# Shaping a minibinder against a putative pyrimidine kinase from Escherichia coli

Target, the putative pyrimidine kinase: MREKDYVVIIGSANIDVAGYSHESLNYADSNPGKIKFTPGGVGRNIAQNLALLGNKAWLLSAVGSDFYGQSLLTQTNQSGVYVDKCLIVPGENTSSYLSLLDNTGEMLVAINDMNISNAITAEYLAQHP

Starting minibinder, 90 residues: GKERRIYVFAWFEGKDDFIAIEVPGAKEPPEAINLSKYADVKDALDLSGERRDDGSLSFLVQLSENVFIILEEDPETGRVSLAKVIRLPS

Computed backbone of the complex, before any changes:
């Protein structure tokens, strides 16, 4: 029986924000370009792909009570992933990865905000066996 | 004897992405594998599993268009660890 195992993914869900400059970057200045927002996180990505292949997958992650957190959970659930056990952490920002790329597409710098993952504690995991 | 529940731990540490896979009943903790060591994992990761003839599990994880890793359950301990890195020509 092929559908006997189900998968619990404990891990990251984040919003990836990439800024692409049209021209060479002028540091300490505003640079016209494109900004792309993409749902991400290795944990979320694995869960989504497993669900699209027809497997039962639960995501145990933490998101903020902000717009991005709601969007991440909604989009992930629409792929068939069970998200009902994710933490919604008031007062915390959803994990984010901000990258800045130059006009050649090379990443110059990135900033990550993954602090919300600290809400995934042993106590939380014990409540969801 | 019962339905096997597979746990996937996926976390970000510093600037790197990590994975560990645990099967229930494992006697040893799984290996934490630094994915960023092998590929830029910006794209969606694919994970597939296969049960081998001895009942142990093998996992194929696609990290990028041309980089894959294989994780294997030790049939004696249940510990899942890195078995192989596969790089395809581009």
């Amino acid at each position: 029986m092929r559908e006997k195992d189900y998968v619990v993914i404990i891990g990251s869900a984040n919003i990836d924000v990439a800024g692409y400059s049209h021209e060479s970057l002028n540091y300490a200045d505003s640079n016209p370009g494109k900004i792309k927002f993409t749902p991400g996180g290795v944990g979320r990505n694995i869960a989504q792909n497993l669900a699209l292949l027809g497997n039962k997958a639960w995501l145990l992650s933490a998101v903020g009570s902000d717009f991005y957190g709601q969007s991440l959970l909604t989009q992930t659930n629409q792929s068939g992933v069970y998200v009902d056990k994710c933490l919604i952490v008031p007062g915390e920002n959803t994990s984010s990865y901000l990258s800045l790329l130059d006009n050649t597409g090379e990443m110059l710098v990135a900033i990550n905000d993954m602090n919300i993952s600290n809400a995934i504690t042993a106590e939380y995991l014990a409540q969801h066996p | 004897g019962k339905e096997r529940r597979i746990y996937v731990f996926a976390w970000f540490e510093g600037k790197d992405d990590f994975i560990a896979i645990e099967v229930p009943g494992a006697k040893e903790p799984p290996e934490a594998i630094n994915l960023s060591k092998y590929a830029d994992v910006k794209d969606a990761l694919d994970l597939s599993g296969e049960r081998r003839d001895d009942g142990s599990l093998s996992f194929l994880v696609q990290l990028s268009e041309n980089v894959f890793i294989i994780l294997e359950e030790d049939p004696e301990t249940g510990r899942v660890s890195l078995a192989k890195v596969i790089r395809l020509p581009s």

The site combines a target strand, from Asp5 to Ile10, with a helix carrying Val42, Asn45, Ile46, Asn49 and Leu50. The starting binder pairs its first strand with the target strand through backbone hydrogen bonds from its Ile6, Val8 and Ala10. Binder Asp17, on the second strand, and Leu45 and Leu47, on the third, rest against the helix.

All structures and effects described here are predicted, and none comes from measurement. Each trial edits the best design so far, beginning with the starting sequence.

## Trial 1

What happens with V8R/I19M, on the binder's first and second strands?

Predicted binding is greatly reduced, and the starting design stays. Binder Val8 had paired with the target backbone and rested against target Ile9, while binder Ile19 only grazed target Ile46. The variant cannot be placed reliably, so its contacts are unknown. Burying a charged arginine among hydrophobic side chains is a plausible cost, but the methionine may also contribute.

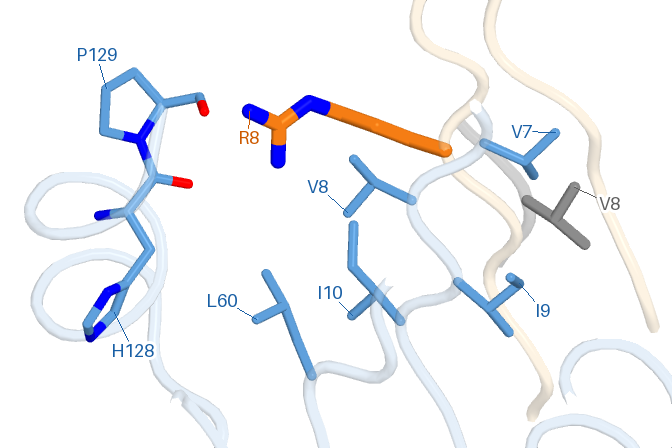
V8R is overlaid on the earlier pose near target Val7, Val8, Ile9 and Ile10, with the old side chain gray, the new one orange and target residues blue. Each close-up shows one of several predicted models, with close polar atoms joined by dashes; the discussion ignores those that don't recur across predictions.

## Trial 2

How does R5A/L47I fare, on the first and third strands?

Predicted affinity stays about level, and the pair is not kept. Binder Ala5 still touches target Tyr6 but gives up the arginine's hydrogen bonds to that residue and to the backbone of target Pro129. Binder Ile47 keeps target Leu50 and loses target Ile46. Gains elsewhere, including a backbone hydrogen bond from binder Gly49 to target Met1, may offset the losses.

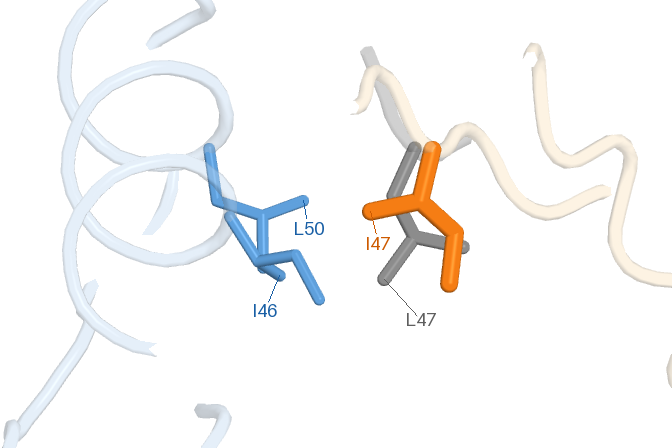
L47I is shown with target Ile46 and Leu50.

## Trial 3

What does F9M do in the first strand?

Predicted binding is essentially unchanged, so binder Phe9 remains. Methionine lies against target Ile10 as the ring did, although binder Phe12 loses touch with target Tyr97. A flexible hydrophobic side chain can apparently stand in for the aromatic one here.

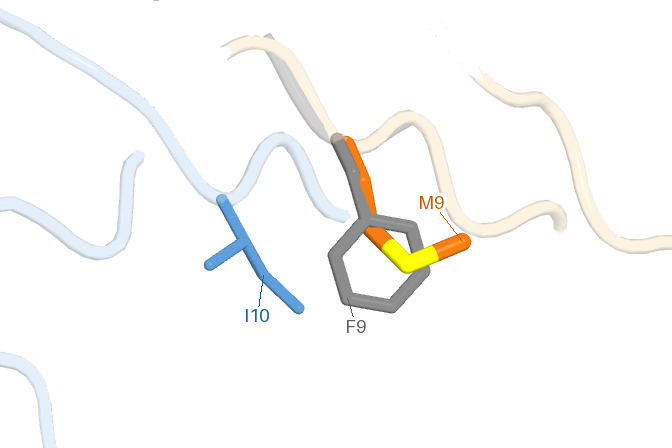
F9M appears beside target Ile10.

## Trial 4

What follows from R5A/V8M, both in the first strand?

Predicted affinity increases, and this becomes the best design so far. Binder Met8 preserves the backbone pairing and extends beyond target Ile9 to Val7 and Leu50. Binder Ala5 again keeps only target Tyr6. The longer side chain at position 8 may fill hydrophobic space between the target's strand and helix, though neither edit is tested alone.

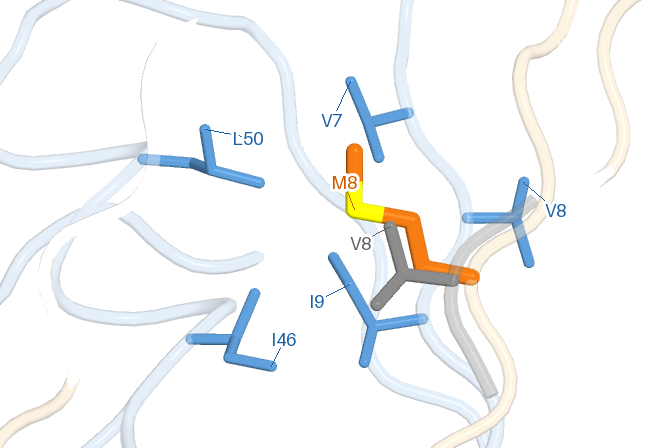
V8M is drawn with target Val7, Val8, Ile9, Ile46 and Leu50.

## Trial 5

How does the design respond to K2Y/A5F/Y7V/D43Q?

It is far inferior by the score, and the edits are dropped. On the first strand, binder Ala5 had touched target Tyr6, and binder Tyr7 target Val8. In the loops, binder Lys2 had no stable partner and Asp43 only brushed target Asn45. No dependable pose emerges for the variant. Crowding at position 5 or lost packing at position 7 could be responsible, but the effects cannot be separated.

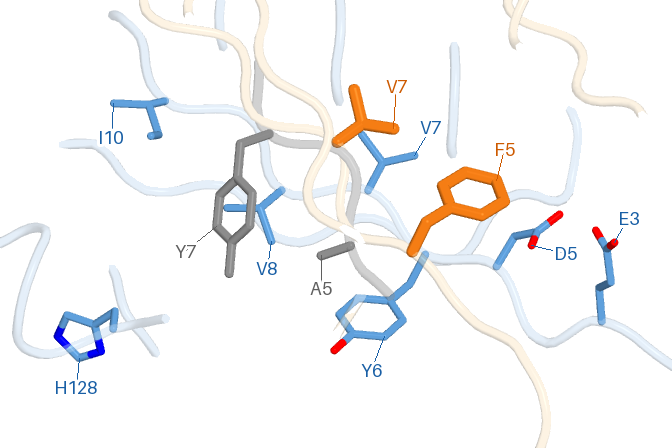
Y7V and A5F are shown with target residues including Tyr6, Val7, Val8 and Ile10.

## Trial 6

What is the effect of F9I, in the first strand?

The variant is less likely to bind, by the model, and binder Phe9 stays. Isoleucine still meets target Ile10. Elsewhere, binder Asp46 loses a hydrogen bond to target Asn49, and binder Arg51 approaches the similarly charged target Arg2, although some packing is gained. Since methionine was tolerated here, isoleucine's branching next to the backbone may be what fits poorly.

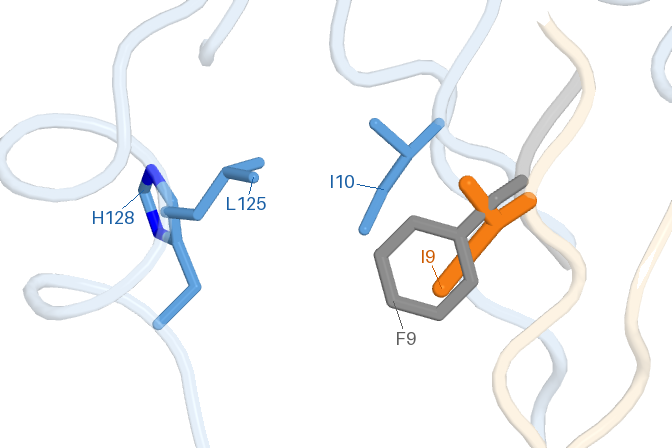
F9I is seen with target Ile10, Leu125 and His128.

## Trial 7

Where does A10T, further along the first strand, leave the design?

Predicted binding is improved, and the edit is carried forward. Like alanine, binder Thr10 pairs with the backbone of target Ile10 and touches target Val42. Its hydroxyl adds a hydrogen bond to that same backbone. Either this bond or a snugger fit from the larger side chain could explain the gain.

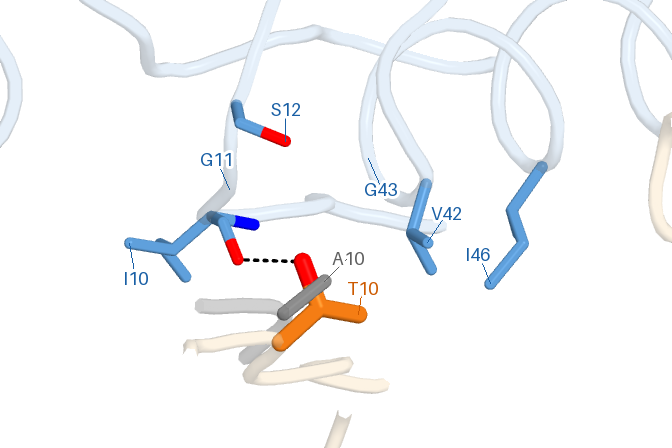
A10T is shown near target Ile10, Gly11, Val42 and Ile46.

## Trial 8

What comes of R4Y, early in the first strand?

Predicted affinity decreases sharply, so binder Arg4 is retained. It had paired backbone to backbone with target Tyr6, and the tyrosine variant has no trustworthy placement. Tyrosine could in principle make the same backbone bond, so the contacts do not explain a loss this large.

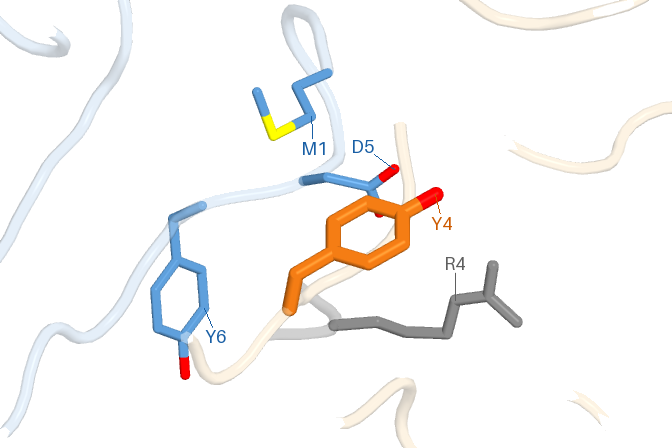
R4Y is overlaid on the earlier pose beside target Met1, Asp5 and Tyr6.

## Trial 9

How does E3Q, in the loop before the first strand, compare?

The two designs are about equal by the score, and binder Glu3 stays. Glutamine gives up a salt bridge with target Lys56, keeps contact with target Tyr6 and forms a hydrogen bond to the backbone of target Lys4. One polar interaction seems to compensate for the other.

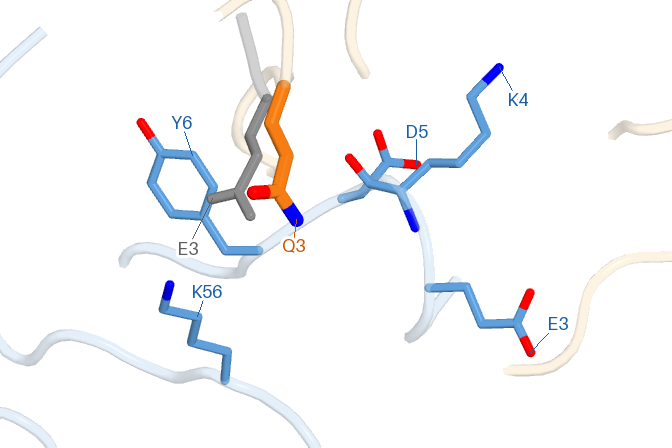
E3Q appears with target residues including Lys4, Tyr6 and Lys56.

## Trial 10

What does D17L do on the second strand?

The variant is superior by the score and becomes the best design so far. Both side chains touch target Val42, but leucine offers it a hydrocarbon surface in place of a charge, which probably makes burial less costly. Binder Phe12 also comes into contact with that valine, while binder Leu45 leaves it.

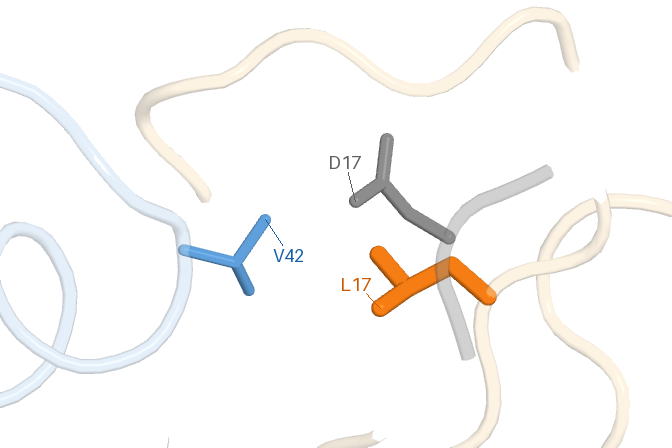
D17L is drawn beside target Val42.

## Trial 11

What happens with D43E, in the loop before the third strand?

Predicted affinity hardly moves, and binder Asp43 remains. Glutamate keeps the backbone hydrogen bond to target Asn45, adds a bond to the backbone of target Gly41 and touches target Val42. Both acids sit near the negative charge of target Asp16, so any repulsion presumably persists. Extra contacts need not raise predicted affinity.

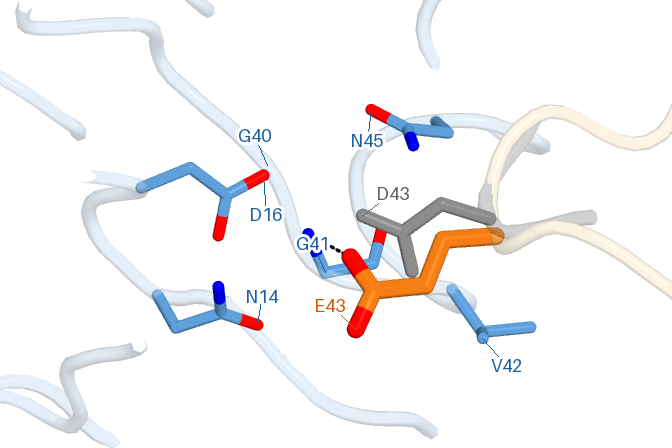
D43E is shown near target Asp16, Gly41, Val42 and Asn45.

## Trial 12

How does M8I/F9W/D46I/G49I fare, across the first and third strands?

This design is more likely to bind, by the model, and all four edits are kept. Binder Ile8 retains the strand pairing and target Val7 and Ile9, but lacks methionine's reach to target Met1 and Leu50. Binder Trp9 lies on target Ile10, as phenylalanine did.

On the third strand, binder Asp46 and Gly49 had made only glancing contact. Now binder Ile46 meets target Ile46 and Leu50 and bonds through its backbone to target Asn49, while binder Ile49 also covers target Leu50. Isoleucine suits strands, and fuller hydrophobic coverage of the helix is a reasonable explanation, though no single edit can be credited.

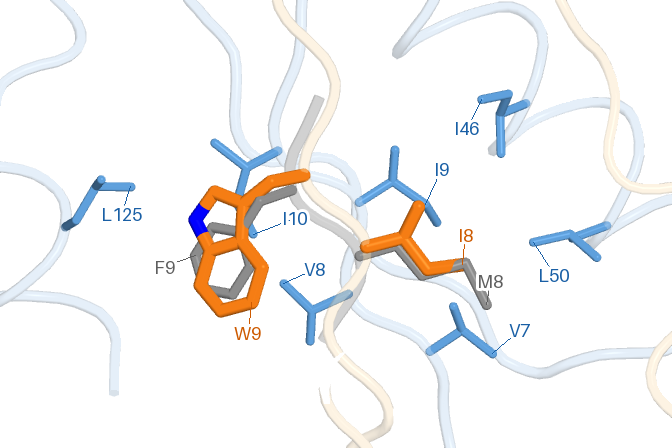
M8I and F9W are seen with target residues including Val7, Ile9, Ile10 and Leu50.

## Trial 13

What results from W9F/T10V/D43N/A44V?

Predicted binding is much the same, and the set is not adopted. On the first strand, binder Phe9 keeps target Ile10, and binder Val10 adds target Ile46 to its existing contacts. In the loop, binder Asn43 preserves the hydrogen bond to target Asn45, and binder Val44 settles against target Ile46. Neither the tryptophan nor the threonine hydroxyl looks essential, although opposing effects could be cancelling.

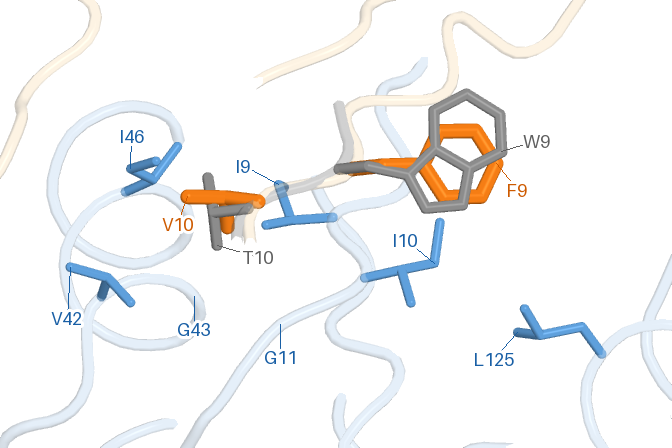
T10V and W9F are drawn near target Ile9, Ile10, Val42 and Ile46.

## Trial 14

What is the effect of A5V, in the first strand?

By the score it is roughly a tie, so binder Ala5 stays. Either side chain touches target Tyr6. Binder Arg4 gains a salt bridge with target Asp5, while binder Tyr7 loses its hydrogen bond to the backbone of target Pro129, possibly an even trade.

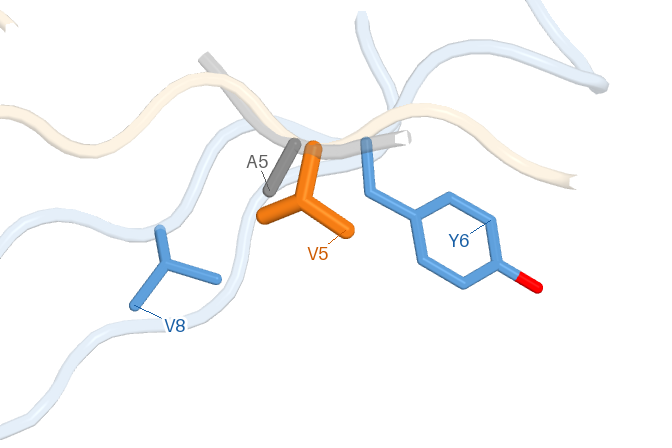
A5V appears beside target Tyr6 and Val8.

## Trial 15

How does the design respond to E3Q/L57Y, in the opening loop and fourth strand?

There is no clear shift in predicted affinity, and neither edit is kept. Binder Glu3 had touched target Lys4 and Tyr6 and formed a salt bridge with target Lys56, whereas glutamine now finds no lasting partner. Binder position 57 exchanges packing against target Arg2 for a hydrogen bond to target Asp5. These contacts may matter little, or the changes may balance.

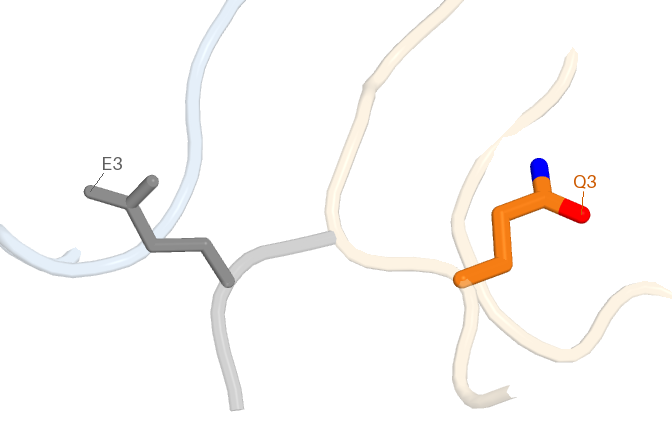
E3Q is shown with the old binder overlaid on the new pose and no target residue close enough to draw.

## Trial 16

What follows from I6L/L17Y, on the first and second strands?

Predicted binding is reduced, and the pair is dropped. Binder Leu6 keeps the backbone pairing and adds target Val7, while binder Tyr17 still touches target Val42. However, binder Thr10 loses that valine, and binder Glu3 loses its salt bridge with target Lys56. The bulkier tyrosine or leucine's weaker preference for strands might shift the fit.

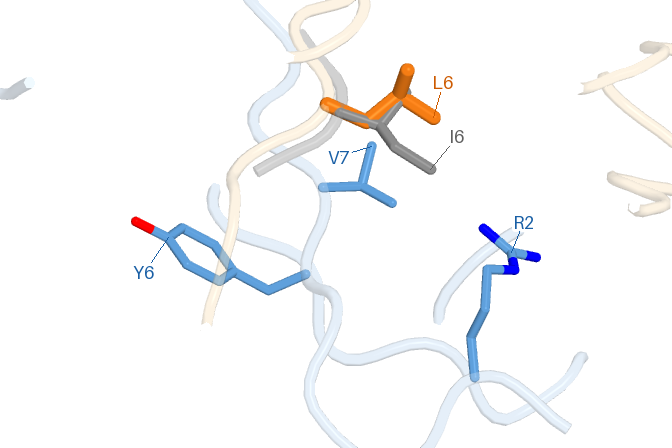
I6L is drawn with target Arg2, Tyr6 and Val7.

## The final design

The best design overall comes from trial 12: GKERAIYIWTWFEGKDLFIAIEVPGAKEPPEAINLSKYADVKDALILSIERRDDGSLSFLVQLSENVFIILEEDPETGRVSLAKVIRLPS

It carries R5A/V8I/F9W/A10T/D17L/D46I/G49I. It is far superior to the start by the score, and its interface is predicted with confidence.

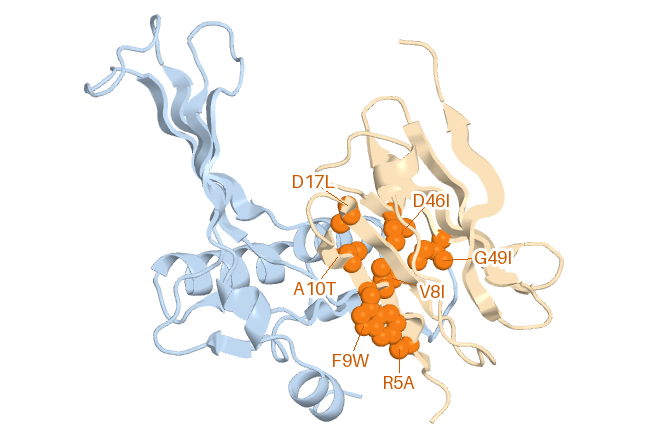
The whole final complex shows the target in pale blue and the binder in pale orange, with side chains that differ from the start as orange spheres.

## What this target wants from a binder

The predictions favor a strand whose positions 4, 6, 8 and 10 pair with the backbone of target Tyr6, Val8 and Ile10. Binder position 8 suits a hydrophobic side chain, such as methionine or isoleucine, against target Val7 and Ile9. Position 9 accepts an aromatic ring or methionine over target Ile10. Position 10 favors threonine over alanine and may accept valine, while position 5 can be small.

Against the helix, the favored designs place binder Leu17 on target Val42 and isoleucines at binder positions 46 and 49 around target Leu50. A polar side chain at binder position 43 meets target Asn45. The salt bridge from binder Glu3 appears replaceable.

The predictions argue directly against tyrosine at binder position 4 and isoleucine at position 9. They also disfavor V8R/I19M, K2Y/A5F/Y7V/D43Q and I6L/L17Y as combinations, which suggests caution about burying charge or reshaping the side chains along the paired strand.